User: The target is a CheY-like receiver domain from Algoriphagus: MAIKRILILDDDPISILISKKRLEAEGILNDEIAYESFTDPKEAISFFQNREEENYYDFLLLDINMPEIDGFQFLNRIEPLKPKNLKVFLLSSSISPNHIEIATQYSLIKHQFTKPLDENNLRIFKTHFNME

The starting nanobody, numbered sequentially, is: QVQLVESGGGLVQPGGSLRLSCAASGFTSGPYWMGWYRQAPGKQRELVARFDSAGITNYADSVKGRFTISGDNAKNTVYLQMNSLKPEDTAVYYCNAVVRSSSDRYDLYNYWGQGTQVTVSS

The two are predicted to dock like this:
């Protein structure tokens, strides 16, 4: 039976901490939920190349604006792996109409949030999280 | 101004081949990605193939092994070689380019060509 796991990929460790604390405060992240975070997209790509996807339902909070490999380029690298049990939620400091349009091209992306995770964004995330 | 001009569409029998071309101009820097999308009547536009600036190529599962995207940097042109065509491939094929903003490297501008019709029918 698959375990729920929350993943965060964001080059800013302060953003990671803020998101983690918000998820904990809402009871979404607790000691029954697996958790992993990455500041380096290359480490995250390697993780997805080697993950045992049958054992996990993964919920990835993905920063768009990262140096070298941004959030969309990251998704382009993992899509050929045909990942299963994965839902992606974009998390960015600002959301432009161009980002929204591009995001619709990715079936893995379930929603786009603006940083920091607020009460409404956490409610939307929880809806997807509780379906599994 | 970025311009994308498609060519190479047409009518072909099942099992046939077509090669689509997309000539691109007006880029101030290299594109973030270039590729092909298609839209059949009554359906949503879907990815066929794209190549991004990080060197990653993505194909729709329905075309993998039959279609090949390639590029010619000297001509600012992207190609889609379409082999073993099926009636299900019938659609308008759109060239797509995404370009980074010159003023904000994280902002991306999305451009589309006019589309070229591909019809696969016996």
């Amino acid at each position: 039976m698959a375990i729920k796991r929350i993943l965060i990929l964001d080059d800013d460790p302060i953003s990671i901490l803020i998101s983690k604390k918000r998820l904990e405060a809402e009871g979404i992240l607790n000691d029954e939920i697996a958790y992993e975070s990455f500041t380096d997209p290359k480490e995250a790509i390697s993780f997805f190349q080697n993950r045992e996807e049958e054992n996990y339902y993964d919920f990835l909070l993905l920063d768009i604006n990262m140096p070298e490999i941004d959030g969309f380029q990251f998704l382009n690298r993992i899509e050929p792996l045909k990942p299963k049990n994965l839902k992606v939620f974009l998390l960015s400091s600002s959301i432009s109409p161009n980002h929204i349009e591009i995001a619709t091209q990715y079936s893995l992306i379930k929603h786009q949030f603006t940083k920091p995770l607020d009460e409404n964004n956490l409610r939307i995330f929880k809806t997807h999280f509780n379906m599994e | 101004q970025v311009q994308l001009v498609e060519s190479g569409g047409g009518l072909v029998q099942p099992g046939g081949s077509l090669r689509l071309s997309c000539a691109a101009s007006g880029f101030t820097s290299g594109p973030y990605w270039m590729g092909w999308y298609r839209q059949a009547p009554g359906k949503q536009r879907e990815l066929v193939a794209r190549f991004d600036s990080a060197g990653i190529t993505n194909y729709a599962d329905s075309v993998k092994g039959r279609f090949t995207i390639s590029g010619d940097n000297a001509k600012n042109t992207v190609y889609l070689q379409m082999n073993s065509l099926k009636p299900e491939d019938t659609a308008v094929y759109y060239c797509n380019a995404v370009v980074r903003s010159s003023s904000d490297r994280y902002d991306l501008y999305n451009y589309w060509g006019q589309g070229t019709q591909v019809t696969v029918s016996s």

Expert: All structures and binding effects here are model predictions, with no experiment behind them.

User: Round one changes binder Arg50 to Lys and Arg100 to Met. What happens?

Expert: Arg50 hydrogen-bonds to target Asn76, pairs with Glu79 and rests on Tyr106; Arg100 pairs with target Asp70. The predicted effect is strongly negative, with no reliable pose. Lysine offers fewer hydrogen bonds and methionine no charge, so either could be responsible.

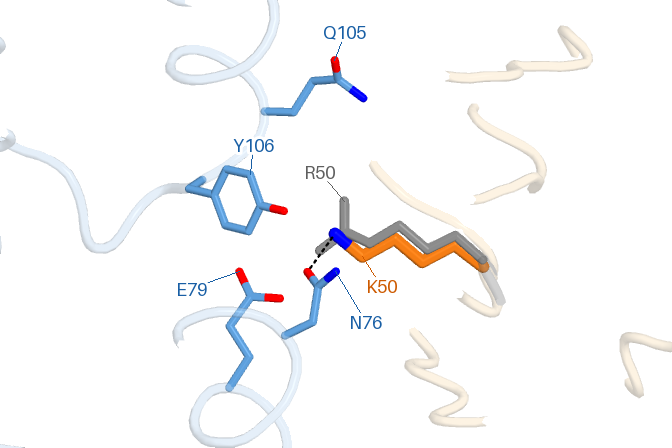
Arg50 to Lys near target Asn76, Glu79 and Tyr106, with the old side chain gray, the new orange and target residues blue. Each close-up shows one of several predicted models, with close polar atoms joined by dashes; some don't hold up in repeat predictions, and the text doesn't count them.

User: What about Tyr32 to Gln, Arg50 to Tyr and Ile56 to Tyr?

Expert: Besides Arg50's contacts, this involves Tyr32, which packs against and hydrogen-bonds to target Asp70 and Gln73, and Ile56, which lies on target Asn76 and Arg77. The variant is predicted to bind far worse. Its placement is uncertain, and the three effects cannot be separated.

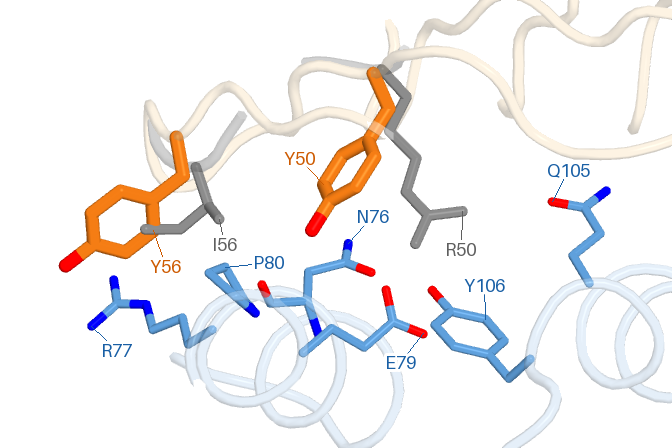
Arg50 to Tyr and Ile56 to Tyr, overlaid on the reference pose near target Asn76, Arg77 and Glu79.

User: And Tyr32 to Thr with Arg50 to Tyr?

Expert: Again Tyr32 starts against target Asp70 and Gln73, and Arg50 beside Glu79. This pair underperforms badly in silico, without a dependable pose. Arginine's reach and hydrogen bonding may matter at 50, though it never changes alone.

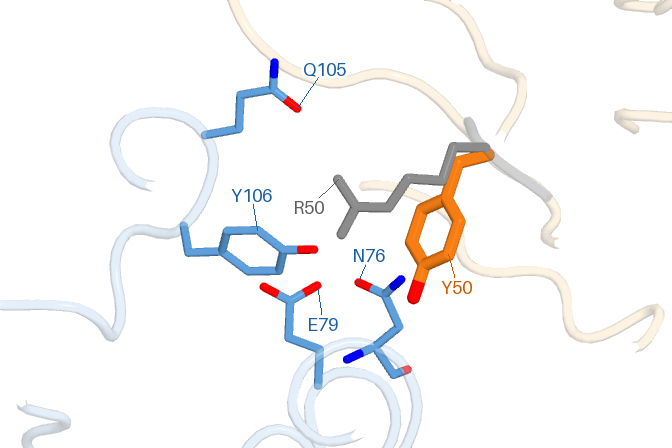
Arg50 to Tyr, overlaid on the reference pose near target Asn76, Glu79 and Tyr106.

User: In CDR3, how do Tyr106 to Ser and Asp107 to Met fare?

Expert: Binder Tyr106 lies against target Asn65, its backbone bonding to His99, while Asp107 hydrogen-bonds to target Ser96. The design is predicted to bind more weakly. Serine keeps the backbone bond but loses the packing, methionine only grazes Ser96, and binder Tyr109 leaves target Asn98. These losses may together loosen the loop.

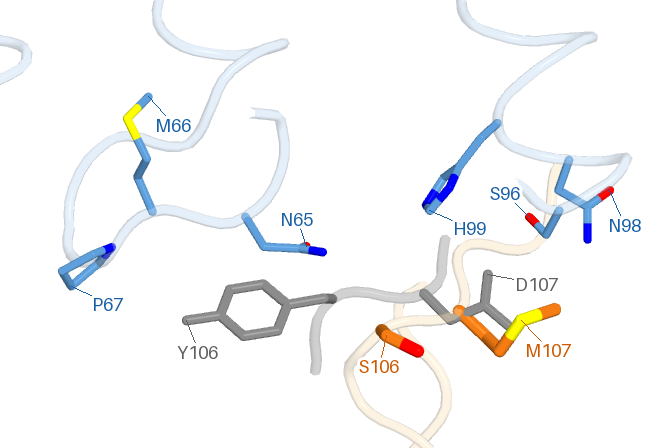
Tyr106 to Ser and Asp107 to Met near target Asn65, Ser96 and His99.

User: Next come Asn96 to Ser and Leu108 to Tyr.

Expert: Asn96 only brushes target Gln105. Leu108 nestles against target Phe72 and Ile102, with a backbone bond to Asn98. The predicted effect is negative. No trustworthy pose emerges, so contacts cannot explain why.

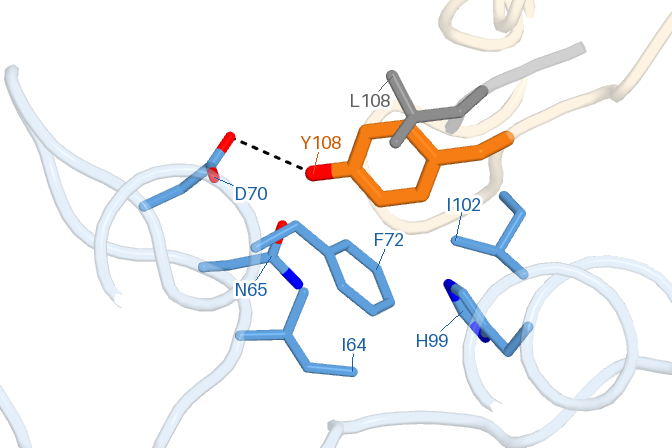
Leu108 to Tyr near target Asp70, Phe72 and Ile102.

User: What about Leu108 to Asn with Tyr109 to Phe?

Expert: Leu108 covers that same hydrophobic patch, and Tyr109 leans on target Asn98. This variant is predicted to bind much more weakly and has no settled pose. A small polar amide probably suits Phe72 and Ile102 poorly, although Tyr109's lost hydroxyl could contribute.

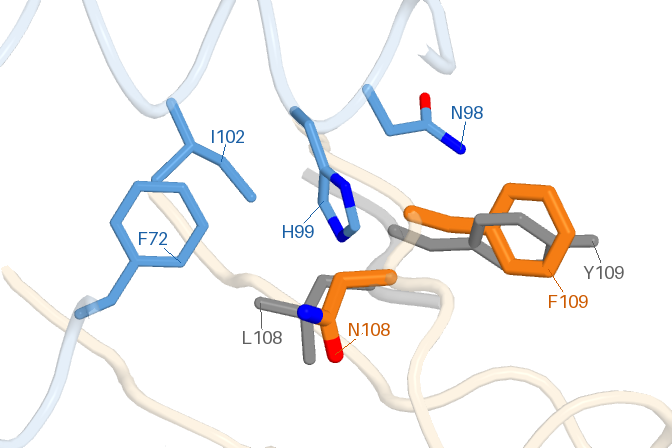
Leu108 to Asn and Tyr109 to Phe near target Phe72, Asn98 and Ile102.

User: Suppose we change Ile56 to Phe and Arg105 to Pro.

Expert: Ile56, in CDR2, sits on target Asn76 and Arg77; Arg105 skims target Pro67 and Glu68. The pair outperforms the start in silico and becomes the reference. Phe56 extends the packing to Pro80, while Pro105 makes no lasting contact. Binder Arg50 trades its Glu79 salt bridge for a bond to target Gln105. The broader ring plausibly helps, but proline may also stiffen CDR3.

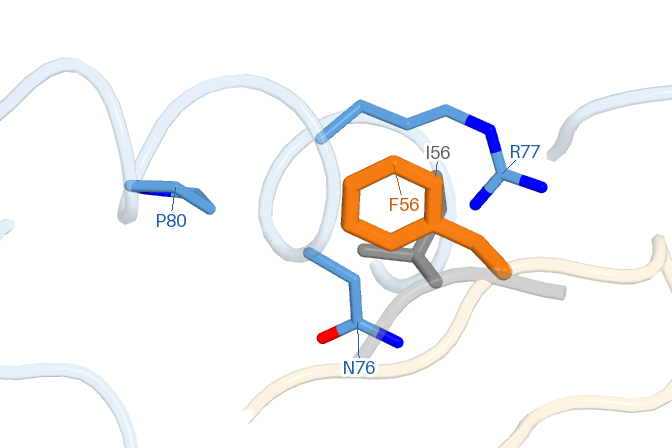
Ile56 to Phe near target Asn76, Arg77 and Pro80.

User: From there, what do Phe56 to Asp and Val98 to Phe do?

Expert: Phe56 spans target Asn76, Arg77 and Pro80, while Val98 lightly meets target Ile102. The predicted effect is heavily negative, and the pose is unresolved. Aspartate cannot supply the ring's packing surface, and phenylalanine may crowd position 98.

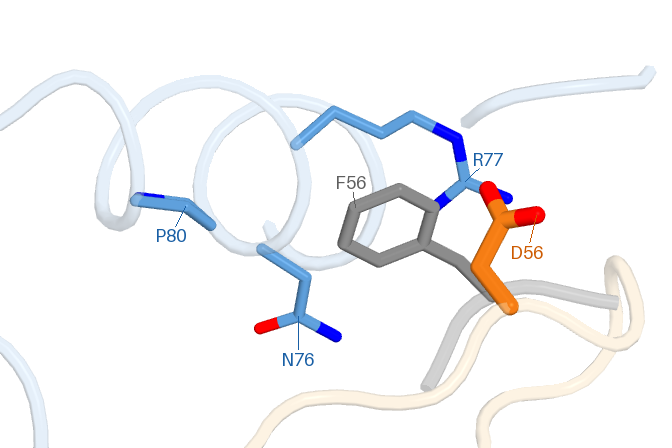
Phe56 to Asp, overlaid on the reference pose near target Asn76, Arg77 and Pro80.

User: How about Trp33 to Ile, Val98 to Ile and Leu108 to Tyr?

Expert: Trp33, in CDR1, packs against target Ile102 and Tyr106, Val98 grazes Ile102, and Leu108 covers Phe72 and Ile102. The trio is predicted to bind better and becomes the reference. Ile33 meets target Phe72 and Gln73, and Ile98 packs on Ile102. Tyr108 adds Ile64, His99 and a hydrogen bond to Asp70, while binder Arg50 regains Glu79. Since Tyr108 was part of a setback in round five, its neighbors may matter: shrinking Trp33 perhaps makes room.

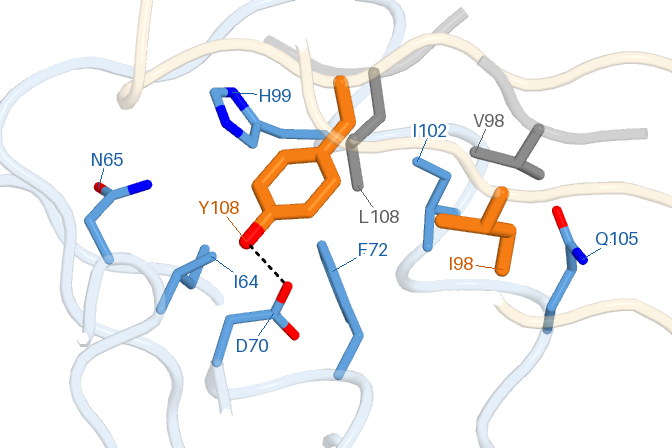
Leu108 to Tyr and Val98 to Ile near target Ile64, Asp70, Phe72 and Ile102.

User: And Arg100 to Leu with Asp107 to Gly?

Expert: Arg100 now bonds to the backbone of target Met66, and Asp107 to Ser96. The variant falls far behind in silico. Both bonds vanish, binder Tyr108 slips off target Ile102, and Tyr37 stops packing on Gln105. Losing two polar anchors while adding a flexible glycine may unsettle CDR3.

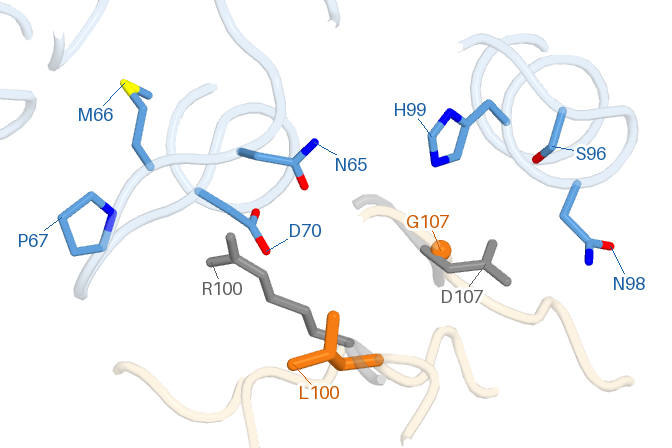
Arg100 to Leu and Asp107 to Gly near target Met66, Ser96 and His99.

User: What follows from Asp52 to Asn and Phe56 to Leu?

Expert: Asp52 now forms a salt bridge with target Arg77, which Phe56 also covers along with Asn76 and Pro80. Predicted binding is much worse, with no convincing pose. Both substitutions look mild, but removing the charge and the ring together probably weakens the hold on Arg77.

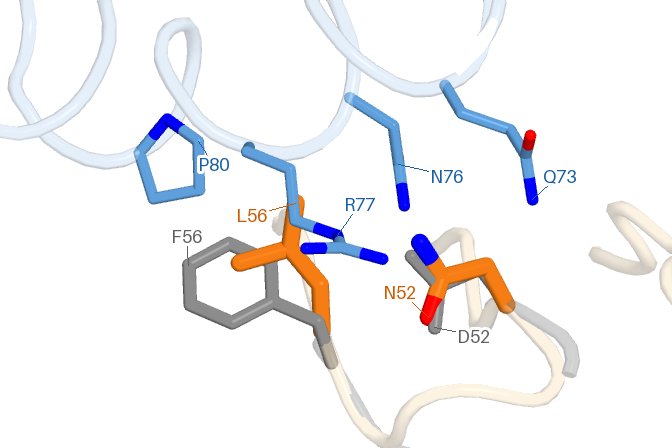
Asp52 to Asn and Phe56 to Leu, overlaid on the reference pose near target Asn76, Arg77 and Pro80.

User: What about Phe56 to Asp with Tyr59 to Gln?

Expert: Phe56 has the same three partners, and Tyr59 hardly reaches target Lys82. The predicted effect is sharply negative, again without a firm pose. Two setbacks with Asp56 suggest this spot needs packing more than charge, despite the nearby Arg77.

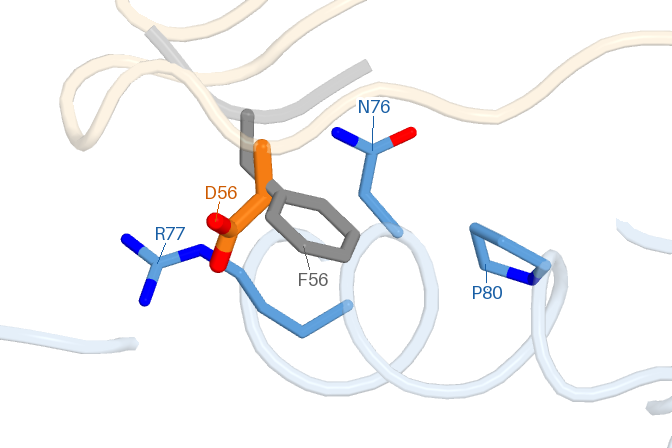
Phe56 to Asp, overlaid on the reference pose beside target Asn76, Arg77 and Pro80.

User: And Asp52 to Tyr with Ser53 to Asp?

Expert: Asp52 pairs with target Arg77; Ser53 just brushes target Gln73. The design is predicted to bind far more weakly and cannot be placed reliably. An acid one position along apparently cannot compensate, or tyrosine is too bulky.

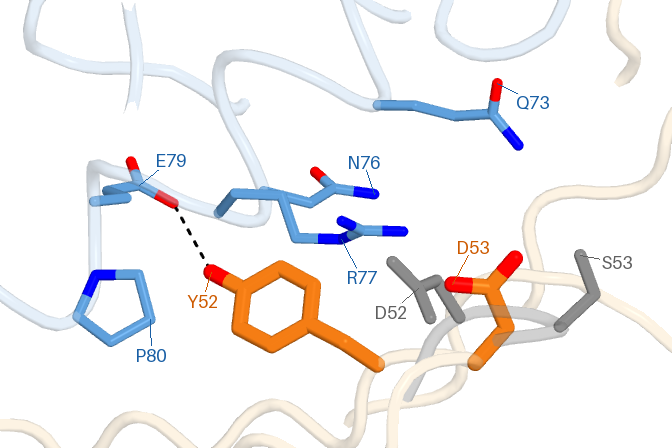
Asp52 to Tyr and Ser53 to Asp near target Gln73, Asn76 and Arg77.

User: Now take Ser29 to Phe, Tyr106 to Ser and Tyr108 to Leu.

Expert: Ser29 has no regular partner. Binder Tyr106 packs against target Asn65 and Ser93, and Tyr108 fills the patch around Phe72. Predicted binding is essentially unchanged, so the reference stays. Phe29 makes no stable contact, Ser106 grazes Asn65 and His99, and Leu108 retains Phe72, Ile102 and the Asn98 backbone bond. Binder Asp107 loses its bond to target Ser96. That bond and the extra contacts of both tyrosines seem dispensable here, unless effects cancel.

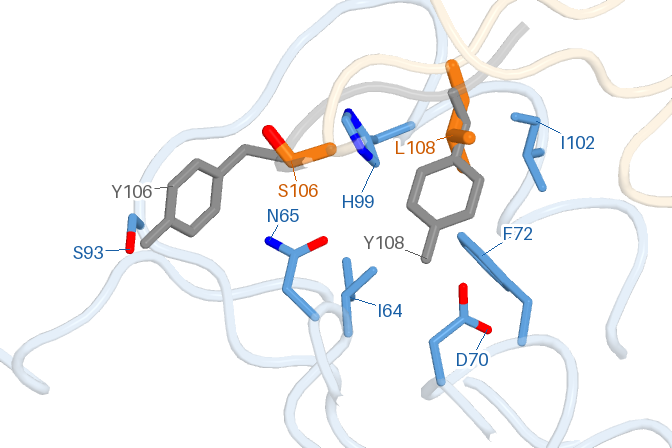
Tyr108 to Leu and Tyr106 to Ser near target Asn65, Phe72 and Ile102.

User: What do Ala54 to Asp and Tyr106 to Ser give?

Expert: Ala54 sits at the fringe of target Arg77, and binder Tyr106 rests on Asn65 and Ser93. This pair is predicted to bind more tightly and becomes the reference. Asp54 adds a second salt bridge to Arg77, while Ser106 keeps only the backbone bond to His99. The new charge is the likelier cause, since earlier Ser106 variants bring no gain, though neither substitution is isolated.

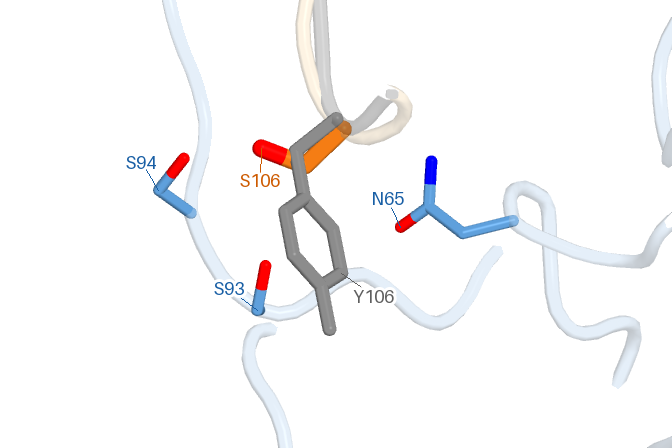
Tyr106 to Ser near target Asn65, Ser93 and Ser94.

User: How about Asp52 to Tyr with Tyr109 to Ser?

Expert: Asp52 still pairs with target Arg77, and Tyr109 lightly touches target Asn98 and Ile102. The variant underperforms by a wide margin in silico, with no credible pose. Asp54 apparently cannot stand in for Asp52, although Tyr109 might also support CDR3's shape.

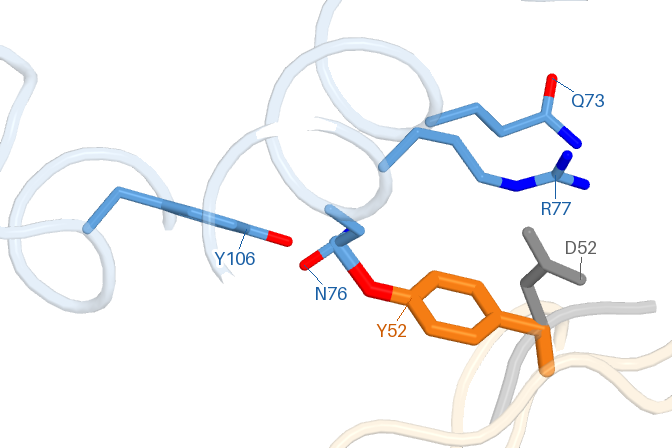
Asp52 to Tyr near target Gln73, Asn76 and Arg77.

User: Which design comes out best overall?

Expert: The one from round fifteen, predicted to bind far better than the start, with a confidently modelled interface. It carries Trp33 to Ile, Ala54 to Asp, Ile56 to Phe, Val98 to Ile, Arg105 to Pro, Tyr106 to Ser and Leu108 to Tyr.

Its sequence is: QVQLVESGGGLVQPGGSLRLSCAASGFTSGPYIMGWYRQAPGKQRELVARFDSDGFTNYADSVKGRFTISGDNAKNTVYLQMNSLKPEDTAVYYCNAIVRSSSDPSDYYNYWGQGTQVTVSS

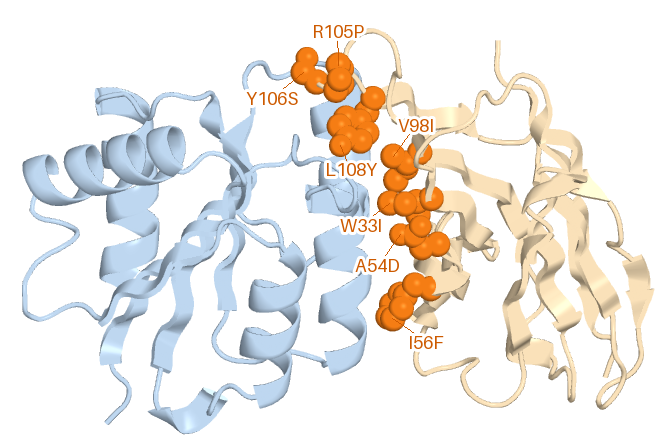
The final complex, with the target pale blue, the binder pale orange and side chains that differ from the start as orange spheres.

User: So what does this target want from a binder?

Expert: The predictions favor two main anchors. Around target Arg77, they favor acids at binder 52 and 54 and an aromatic ring at 56 reaching Pro80, with Arg50 engaging target Asn76 and Glu79. On the hydrophobic patch of target Phe72 and Ile102, they favor isoleucine at binder 33 and 98, and tyrosine or leucine at 108.

Polar contacts surround these anchors: binder Arg100 bonds to the backbone of target Met66, while Tyr37, Asn96, Asn110 and Trp112 form a network with target Glu101 and Gln105. Binder 106 can be small, since it bonds through its backbone.

The predictions argue against replacing Arg50, Asp52 or Arg100, putting an acid at 56, or placing a small polar residue at 108. Because substitutions always come in groups, these preferences remain inferences.